# Tuning a nanobody against a cupin domain

A tryptophan sits in a loop at one edge of this binding site, next to a proline. Beyond it lie several strands and a short helix rich in glutamate. The target is a cupin domain-containing protein from the Terrabacteria group, and the binder is a 122-residue nanobody.

Target sequence: MKQKEYFIEHLKLQKHVEGGWYAKTYASDITINDKSIASSIYFLLDDTNFSAYHKLTSDEIWYYHYGSSLHVSMIDLEGTLHDIKIGPNLEEGEVLQYTVPKEWIFASYVETGFSVVGCMVAPGFTYDDFKLYSYPELVERYPQHQSMIRKLTR

Starting nanobody: QVQLQESGGGLVQPGGSLRLSCAASGFNLYYYYISWVRQAPGEGREWVSYINLMVNQPYYARSVKGRFTIARDNVKNTLYLLMDSLKSDDTAVYYCARSTSPASKLDNGDHWGQGTQVTVSS

Here is the predicted structure of the unmutated complex.
């Protein structure tokens, strides 16, 4: 049984300012419209933090690697809240891989322990494609989701 | 506006087959967990199967595995439950339900259909 420090050390993960630990793994040198056609990272998240609600203009695929199940909480284009569990217990509805559709607002958290995942975006990540949301901003638009928004915003 | 409509139930002999339909309107099935749940007279609800269509991985309760199959028609926004080798204990009202989270626990559906009766009797 490996601890989170094992992965932080061996995968050379860096603290992310918005929560969790990450390391870049790939960025294609093929570009379309000044963006790499794909990029990916390792991402580690434990139960003491979360990745706050944000949006991308690219699809993001999440891949389970190790540890506890990780929740991806999403608000879709119609304002409906989804909560997908990325993890190994497939008979309990967990998935090993999930694509967060572009323009959906999403966050992630772990209930206990830690999770190591891969995240790939296509087209590749740039900060021009990224929008981080605050609690007042989201709760004004989606008051019906106040509890999750409070949990998963800074 | 979110609606689910089950159909295809009926009376069938033991060993027979039926195809149930779950037609969705007001939302795209692709983005949701869709479950089949059944309720026999005087009993609680029993989970039968579910699928997350984005990952296309169906799961089945042990009591129906190998006999029931989920299929879909994306053009019609419709999910099917193909039931083969039916037994008398399969007699129940069958519901489809959608969920925005894993459906294996049965209690997280946010919209349910009206149900369709399946009766397996000689």
């Amino acid at each position: 049984m490996k601890q989170k420090e094992y992965f932080i050390e061996h995968l050379k993960l860096q603290k992310h300012v918005e929560g969790g630990w990450y390391a870049k793994t790939y960025a294609s040198d093929i570009t379309i419209n000044d963006k790499s056609i794909a990029s990916s990272i390792y991402f580690l998240l434990d139960d003491t933090n979360f990745s706050a609600y944000h949006k991308l203009t690219s699809d993001e695929i999440w891949y389970y690697h190790y540890g506890s199940s990780l929740h991806v909480s999403m608000i879709d284009l119609e304002g409906t809240l989804h909560d997908i569990k990325i993890g190994p217990n497939l008979e309990e509805g967990e998935v090993l891989q999930y694509t967060v559709p572009k323009e959906w607002i999403f966050a992630s958290y772990v209930e206990t322990g830690f999770s190591v995942v891969g995240c790939m975006v296509a087209p590749g990540f740039t900060y021009d494609d990224f929008k981080l949301y605050s609690y007042p901003e989201l709760v004004e638009r989606y008051p019906q989701h106040q509890s999750m928004i409070r949990k998963l915003t800074r | 506006q979110v609606q689910l409509q089950e159909s295809g139930g009926g009376l069938v002999q033991p060993g027979g087959s039926l195809r149930l339909s779950c037609a969705a309107s007001g939302f795209n099935l692709y983005y949701y967990y869709i479950s089949w749940v059944r309720q026999a007279p005087g009993e609680g609800r029993e989970w039968v199967s579910y699928i997350n269509l984005m990952v296309n991985q169906p799961y089945y309760a042990r009591s129906v595995k190998g006999r029931f199959t989920i299929a879909r028609d994306n053009v019609k926004n419709t999910l099917y439950l193909l039931m083969d080798s039916l037994k008398s204990d399969d007699t129940a009202v069958y519901y489809c339900a959608r969920s925005t989270s894993p459906a294996s626990k049965l209690d997280n559906g946010d919209h349910w259909g009206q149900g369709t009766q399946v009766t397996v009797s000689s």

Every structure here is computed, and every verdict on binding is inferred from those models rather than measured. Numbering runs sequentially along each chain and follows no antibody scheme.

At the start, the nanobody's CDR1 loop sets Tyr31 against the target's Pro101 and Trp104, and Tyr32 against its His82. CDR2 reaches from the target's Leu90 to its Pro101, while CDR3 follows the target strand from Leu81 to Lys85. All mutations are in the nanobody, and each mutant is built on and compared with the incumbent, the best design so far.

1. N52L/M54Q/S99Q ranks better and becomes the incumbent. In CDR2, Leu52 rests against the target's Tyr98, which Asn52 only grazes. Gln54 gives up methionine's contact with target Pro101, but stays against Tyr98 and Thr99 and hydrogen-bonds to the latter's backbone. Position 99 of the nanobody has no lasting contact in either form, and its Tyr32 gains a hydrogen bond to target Asp76. A nonpolar partner for a ring and an amide for exposed backbone both plausibly help, though neither is tested alone.

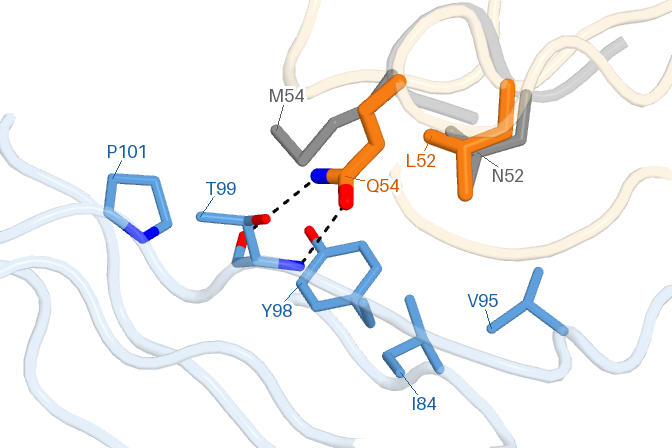
M54Q and N52L, with old side chains in gray, new ones in orange, and the target's Ile84, Val95, Tyr98, Thr99 and Pro101 in blue. Dashes in these pictures mark polar contacts in a single prediction; the text follows the consensus of the predictions, so the two can differ.

2. Y32F/V55T is predicted to bind worse and is dropped. Without a hydroxyl, Phe32 cannot hydrogen-bond to the target's Asp76, and it loses Trp104 while keeping His82. In CDR2, Thr55 retains valine's contact with target Val95 but not with Gln97. Either loss could matter.

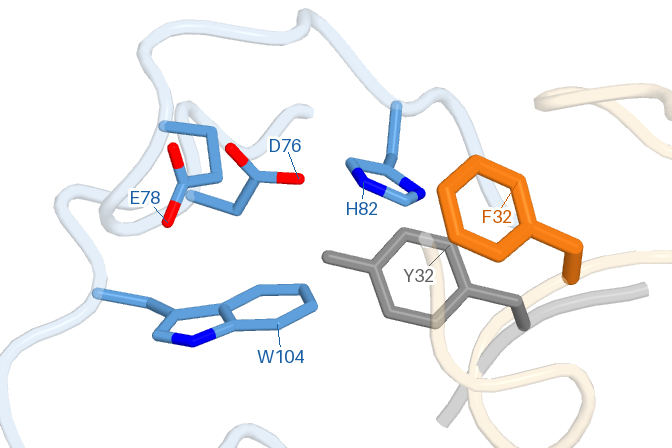
Y32F beside the target's Asp76, Glu78, His82 and Trp104.

3. Y32K/Y50V ranks far lower, so the incumbent stays. The mutant cannot be placed reliably on the target, leaving its contacts unknown. In the incumbent, Tyr32 engages target Asp76, His82 and Trp104, whereas CDR2's Tyr50 merely brushes Gly93. A lysine near an aspartate looks attractive, but may be a poor trade for a ring that both packs and hydrogen-bonds.

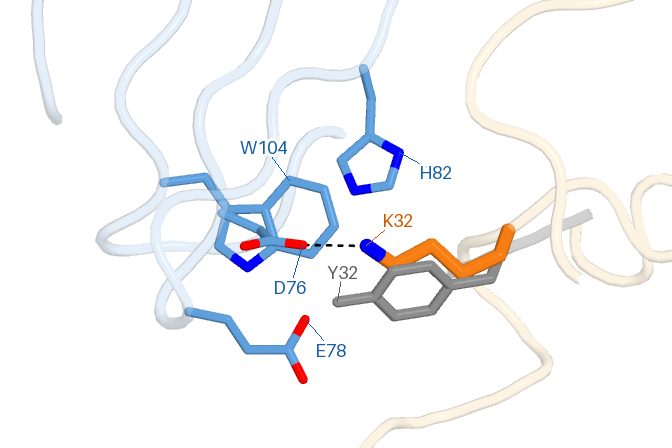
Y32K with target residues Asp76, Glu78, His82 and Trp104.

4. Y31V/L52W/Q54S is expected to be a much weaker binder and is discarded. No trustworthy arrangement of the complex emerges. The original side chains cover the target's Tyr98, Thr99, Pro101 and Trp104. Valine and serine may be too short to do the same, and tryptophan may crowd the leucine's space.

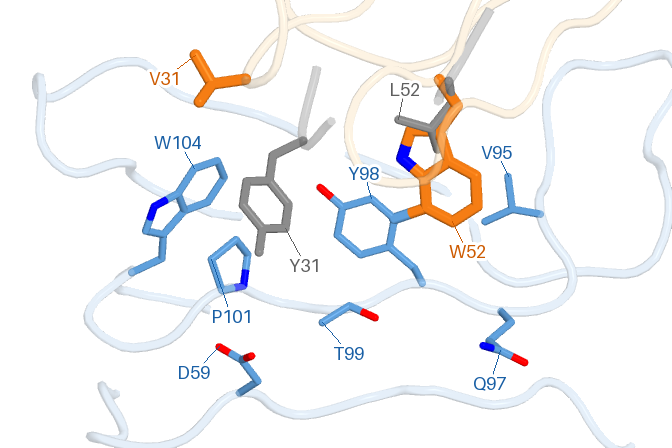
Y31V and L52W with target residues including Tyr98, Pro101 and Trp104.

5. G26T/S101Y ranks about the same and is not kept. Thr26 in CDR1 loses glycine's faint contact with target Glu78. In CDR3, Tyr101 leans on target Asp83, which serine hardly reaches. The nanobody's Thr100 meanwhile loses its hydrogen bond to the target's Leu81 backbone, so gains and losses may cancel.

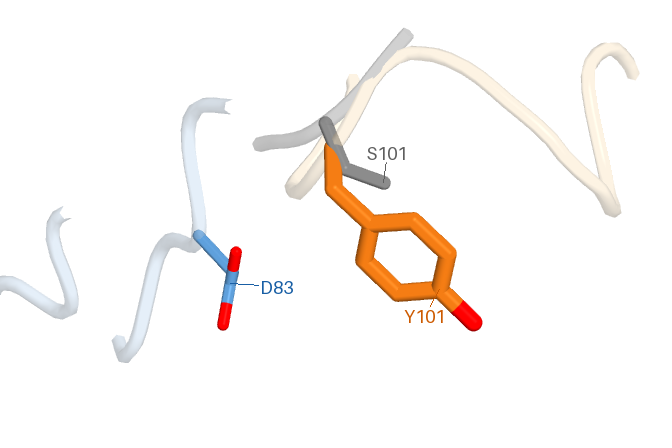
S101Y next to the target's Asp83.

6. With S101K/A103P/S104I, the modelled interface improves, and all three CDR3 mutations carry forward. Lys101 only skims target Asp83, as serine does, and the other two positions make no consistent contact before or after. Their contacts do not explain the gain, although proline might stiffen the loop.

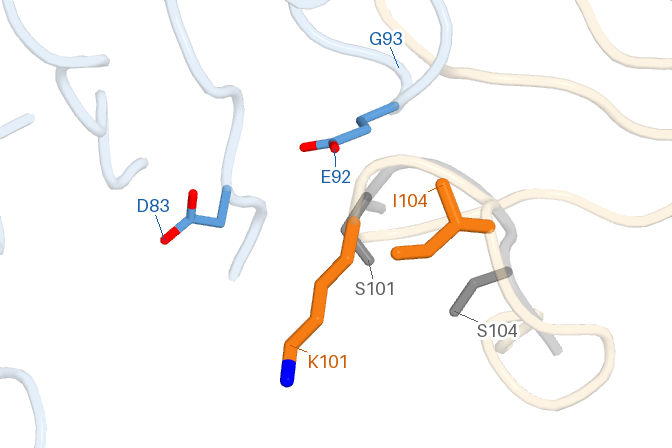
S101K and S104I near the target's Asp83, Glu92 and Gly93.

7. P58T/G109V ranks higher and takes over as incumbent. Neither position, in CDR2 and CDR3 respectively, holds on to the target in either form, so the effect is probably indirect. The nanobody's Tyr50 and Thr100 recover hydrogen bonds to the target backbone at Leu90 and Leu81, while its Tyr31 and Tyr59 lose bonds to the backbone.

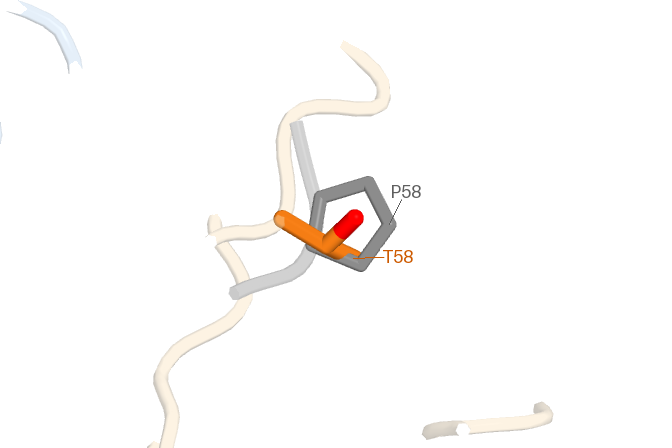
P58T, with no target residue close enough to draw.

8. Y50P/T100Y/I104R is predicted to bind far worse and is set aside. Pro50 loses tyrosine's contacts with target Leu90 and Gly93. Tyr100 still pairs its backbone with target Asp83, but lacks threonine's bond to Leu81 and its contact with His82. Arg104 adds a hydrogen bond to the target's Glu91 backbone, apparently too little compensation.

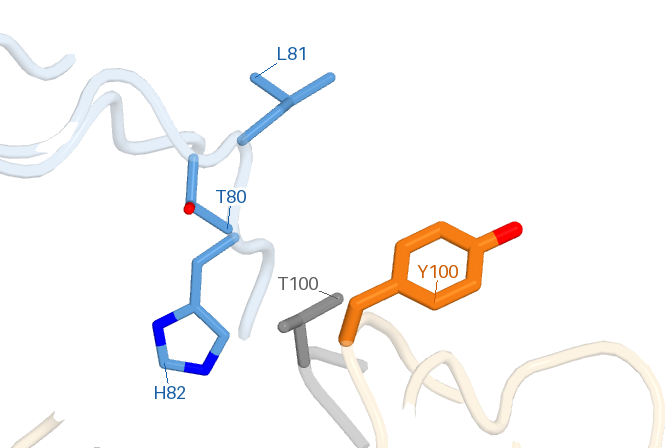
T100Y alongside the target's Thr80, Leu81 and His82.

9. V55Q/Q57G ranks worse, leaving the incumbent in place. Gln55 stays against target Val95 and forms a hydrogen bond to the Gln97 backbone. Further along CDR2, Gly57 surrenders both the packing against target Leu90 and the bond to the Glu94 backbone. Removing that side chain seems the likelier cost.

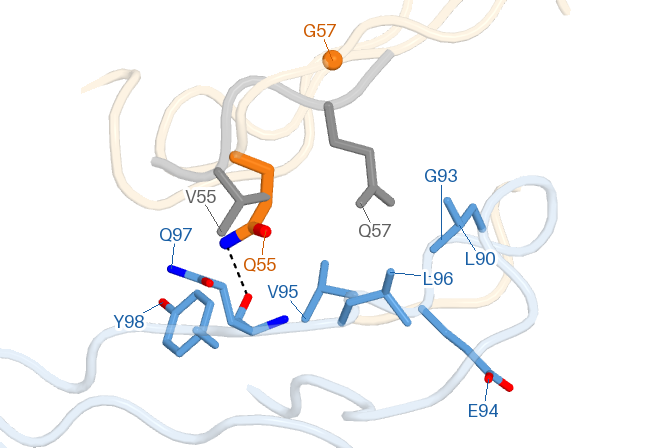
V55Q and Q57G with target residues including Leu90, Glu94, Val95 and Gln97.

10. With L52Y/T100G/P102R, the modelled interface deteriorates sharply, and the incumbent stands. Tyr52 gains a hydrogen bond to target Tyr98, and Arg102 gains one to the target's Glu92 backbone. Gly100, however, only skims the strand that threonine grips. The nanobody shifts, and its Tyr33 and Tyr50 lose their bonds to the target backbone. New hydrogen bonds need not mean a better fit overall.

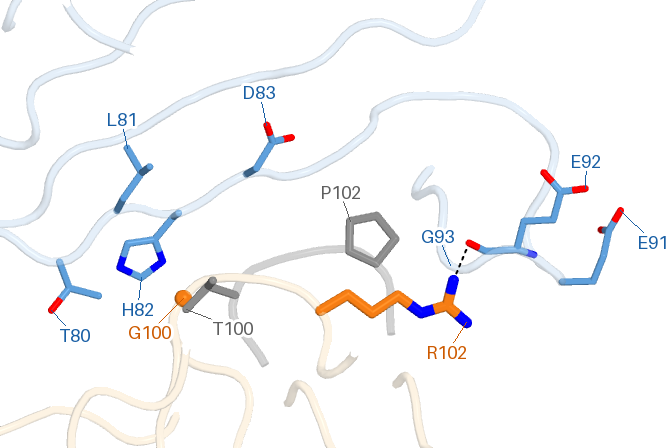
P102R and T100G with the target's Thr80 to Asp83 and Glu91 to Gly93.

11. Y32E/Y50H ranks far worse and is rejected. Glu32 replaces a ring lying against target His82 with a negative charge near target Asp76, which probably repels it. The shorter His50 loses the bond to the target's Leu90 backbone and the contact with Gly93, and scarcely reaches the helix.

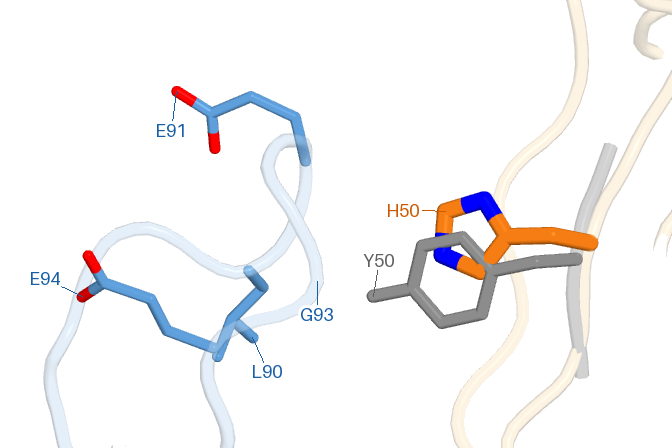
Y50H near the target's Leu90, Glu91, Gly93 and Glu94.

12. Y59F/P102A is expected to be a stronger binder and becomes the incumbent. In CDR2, Phe59 covers target Leu90 and Glu91 just as tyrosine does. Ala102 keeps proline's contact with target Lys85, lets go of Gly93 and adds a backbone-to-backbone hydrogen bond with Asp83. Alanine has the backbone NH that proline lacks, a plausible source of the gain, though Phe59 may share the credit.

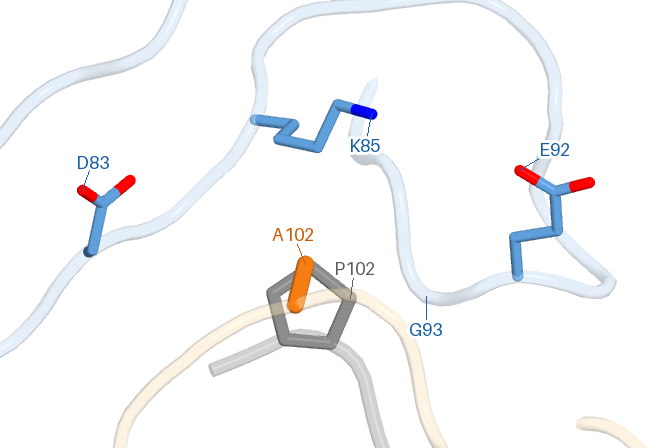
P102A with the target's Asp83, Lys85, Glu92 and Gly93.

13. Q57L/F59Y/A102P ranks lower and is not adopted. Restoring Pro102 removes the new backbone bond with target Asp83, and the restored Tyr59 finds no lasting contact. Leu57 lies against target Leu90 and Gly93, but its hydrocarbon side chain cannot replace glutamine's bond to Glu94. The missing hydrogen bonds are a reasonable explanation.

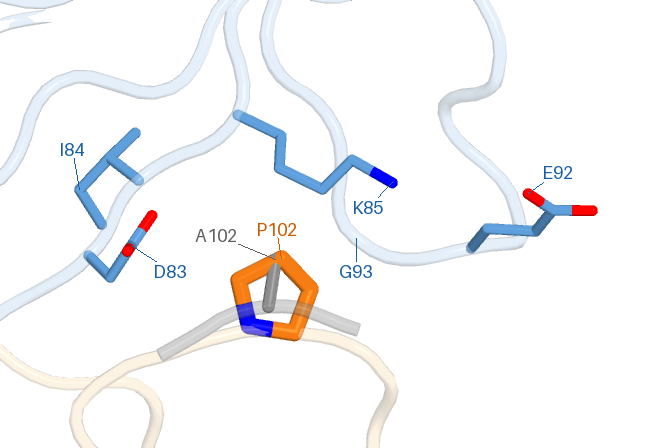
A102P with the target's Asp83, Ile84, Lys85, Glu92 and Gly93.

14. Q54Y/Q57M/F59K is predicted to bind much worse, so the incumbent remains. Tyr54 preserves glutamine's contacts and adds target Pro101. Met57 trades the target's Leu90 and Glu94 for Val95, and Lys59 keeps target Leu90 but loses Glu91 despite their opposite charges. The nanobody's Tyr31, Tyr32 and Thr100 also lose contacts, suggesting a disturbance across the interface.

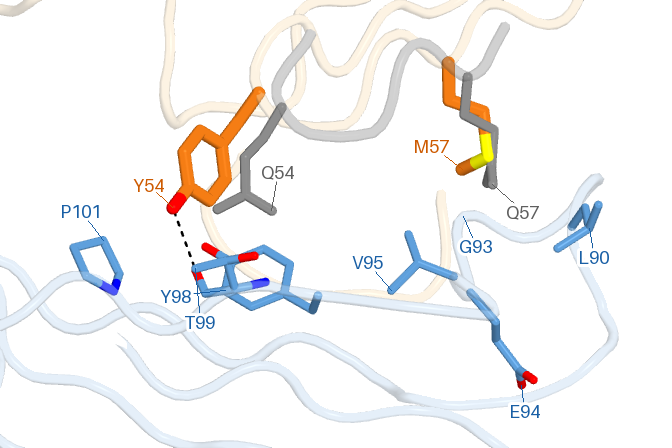
Q54Y and Q57M with target residues including Leu90, Glu94, Val95, Tyr98 and Thr99.

15. Y33M/K101G leaves the ranking essentially unchanged and is not carried forward. In CDR1, Met33 still touches target Gly93 but loses tyrosine's hydrogen bond there and its contact with Ile84. Gly101 all but releases target Asp83. Gains elsewhere, including the nanobody's Tyr32 against target Trp104, may offset these losses.

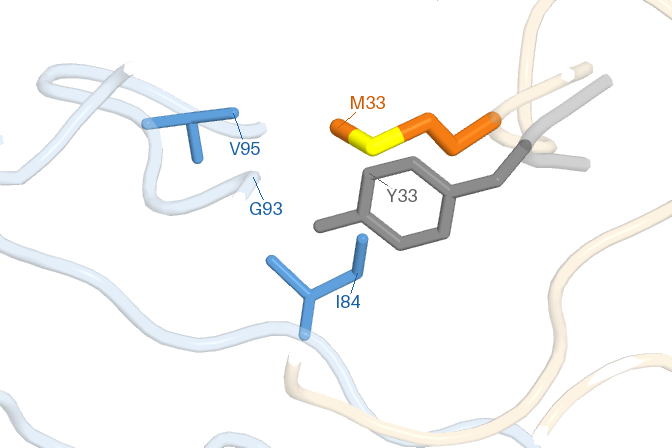
Y33M beside the target's Ile84, Gly93 and Val95.

The best design is mutant 12, which carries N52L/M54Q/P58T/Y59F/S99Q/S101K/P102A/A103P/S104I/G109V. It ranks far better than the start, and its interface is predicted with confidence.

Final nanobody: QVQLQESGGGLVQPGGSLRLSCAASGFNLYYYYISWVRQAPGEGREWVSYILLQVNQTFYARSVKGRFTIARDNVKNTLYLLMDSLKSDDTAVYYCARQTKAPIKLDNVDHWGQGTQVTVSS

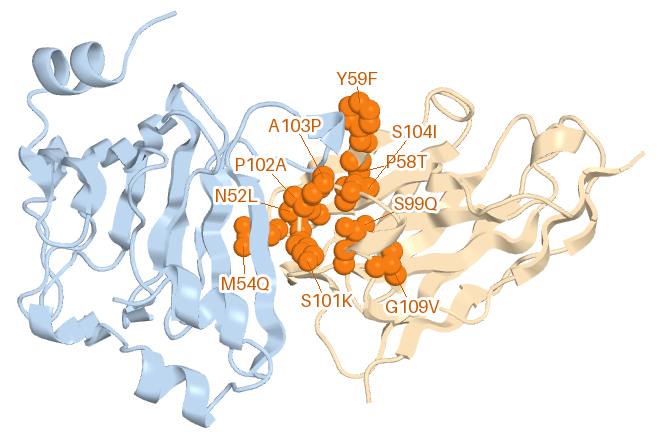
The final complex, with the target in pale blue, the nanobody in pale orange and side chains that differ from the start as orange spheres.

The predictions favor a binder that hydrogen-bonds to this target's exposed backbone and packs against the side chains around it. Because every mutant combines mutations, the preference at each position is an inference. In CDR3, the favored pair is Thr100 and Ala102, both bonded through their backbones to target Asp83, with the threonine also reaching Leu81 and His82. In CDR2, the polar tips of Tyr50, Gln54 and Gln57 meet the target backbone at Leu90, Thr99 and Glu94 respectively, while Val55 and Phe59 give nonpolar cover to target Val95 and Leu90. In CDR1, Tyr31 lays a ring against target Pro101 and Trp104, and Tyr32 offers a ring to target His82 and a hydroxyl to Asp76.

Nanobody positions 33 and 101 appear more forgiving. Elsewhere on the binder, the models argue against a charge at 32, a large aromatic at 52, glycine or tyrosine at 100, proline at 102, and giving up the hydrogen-bonding side chains of Tyr50 or Gln57.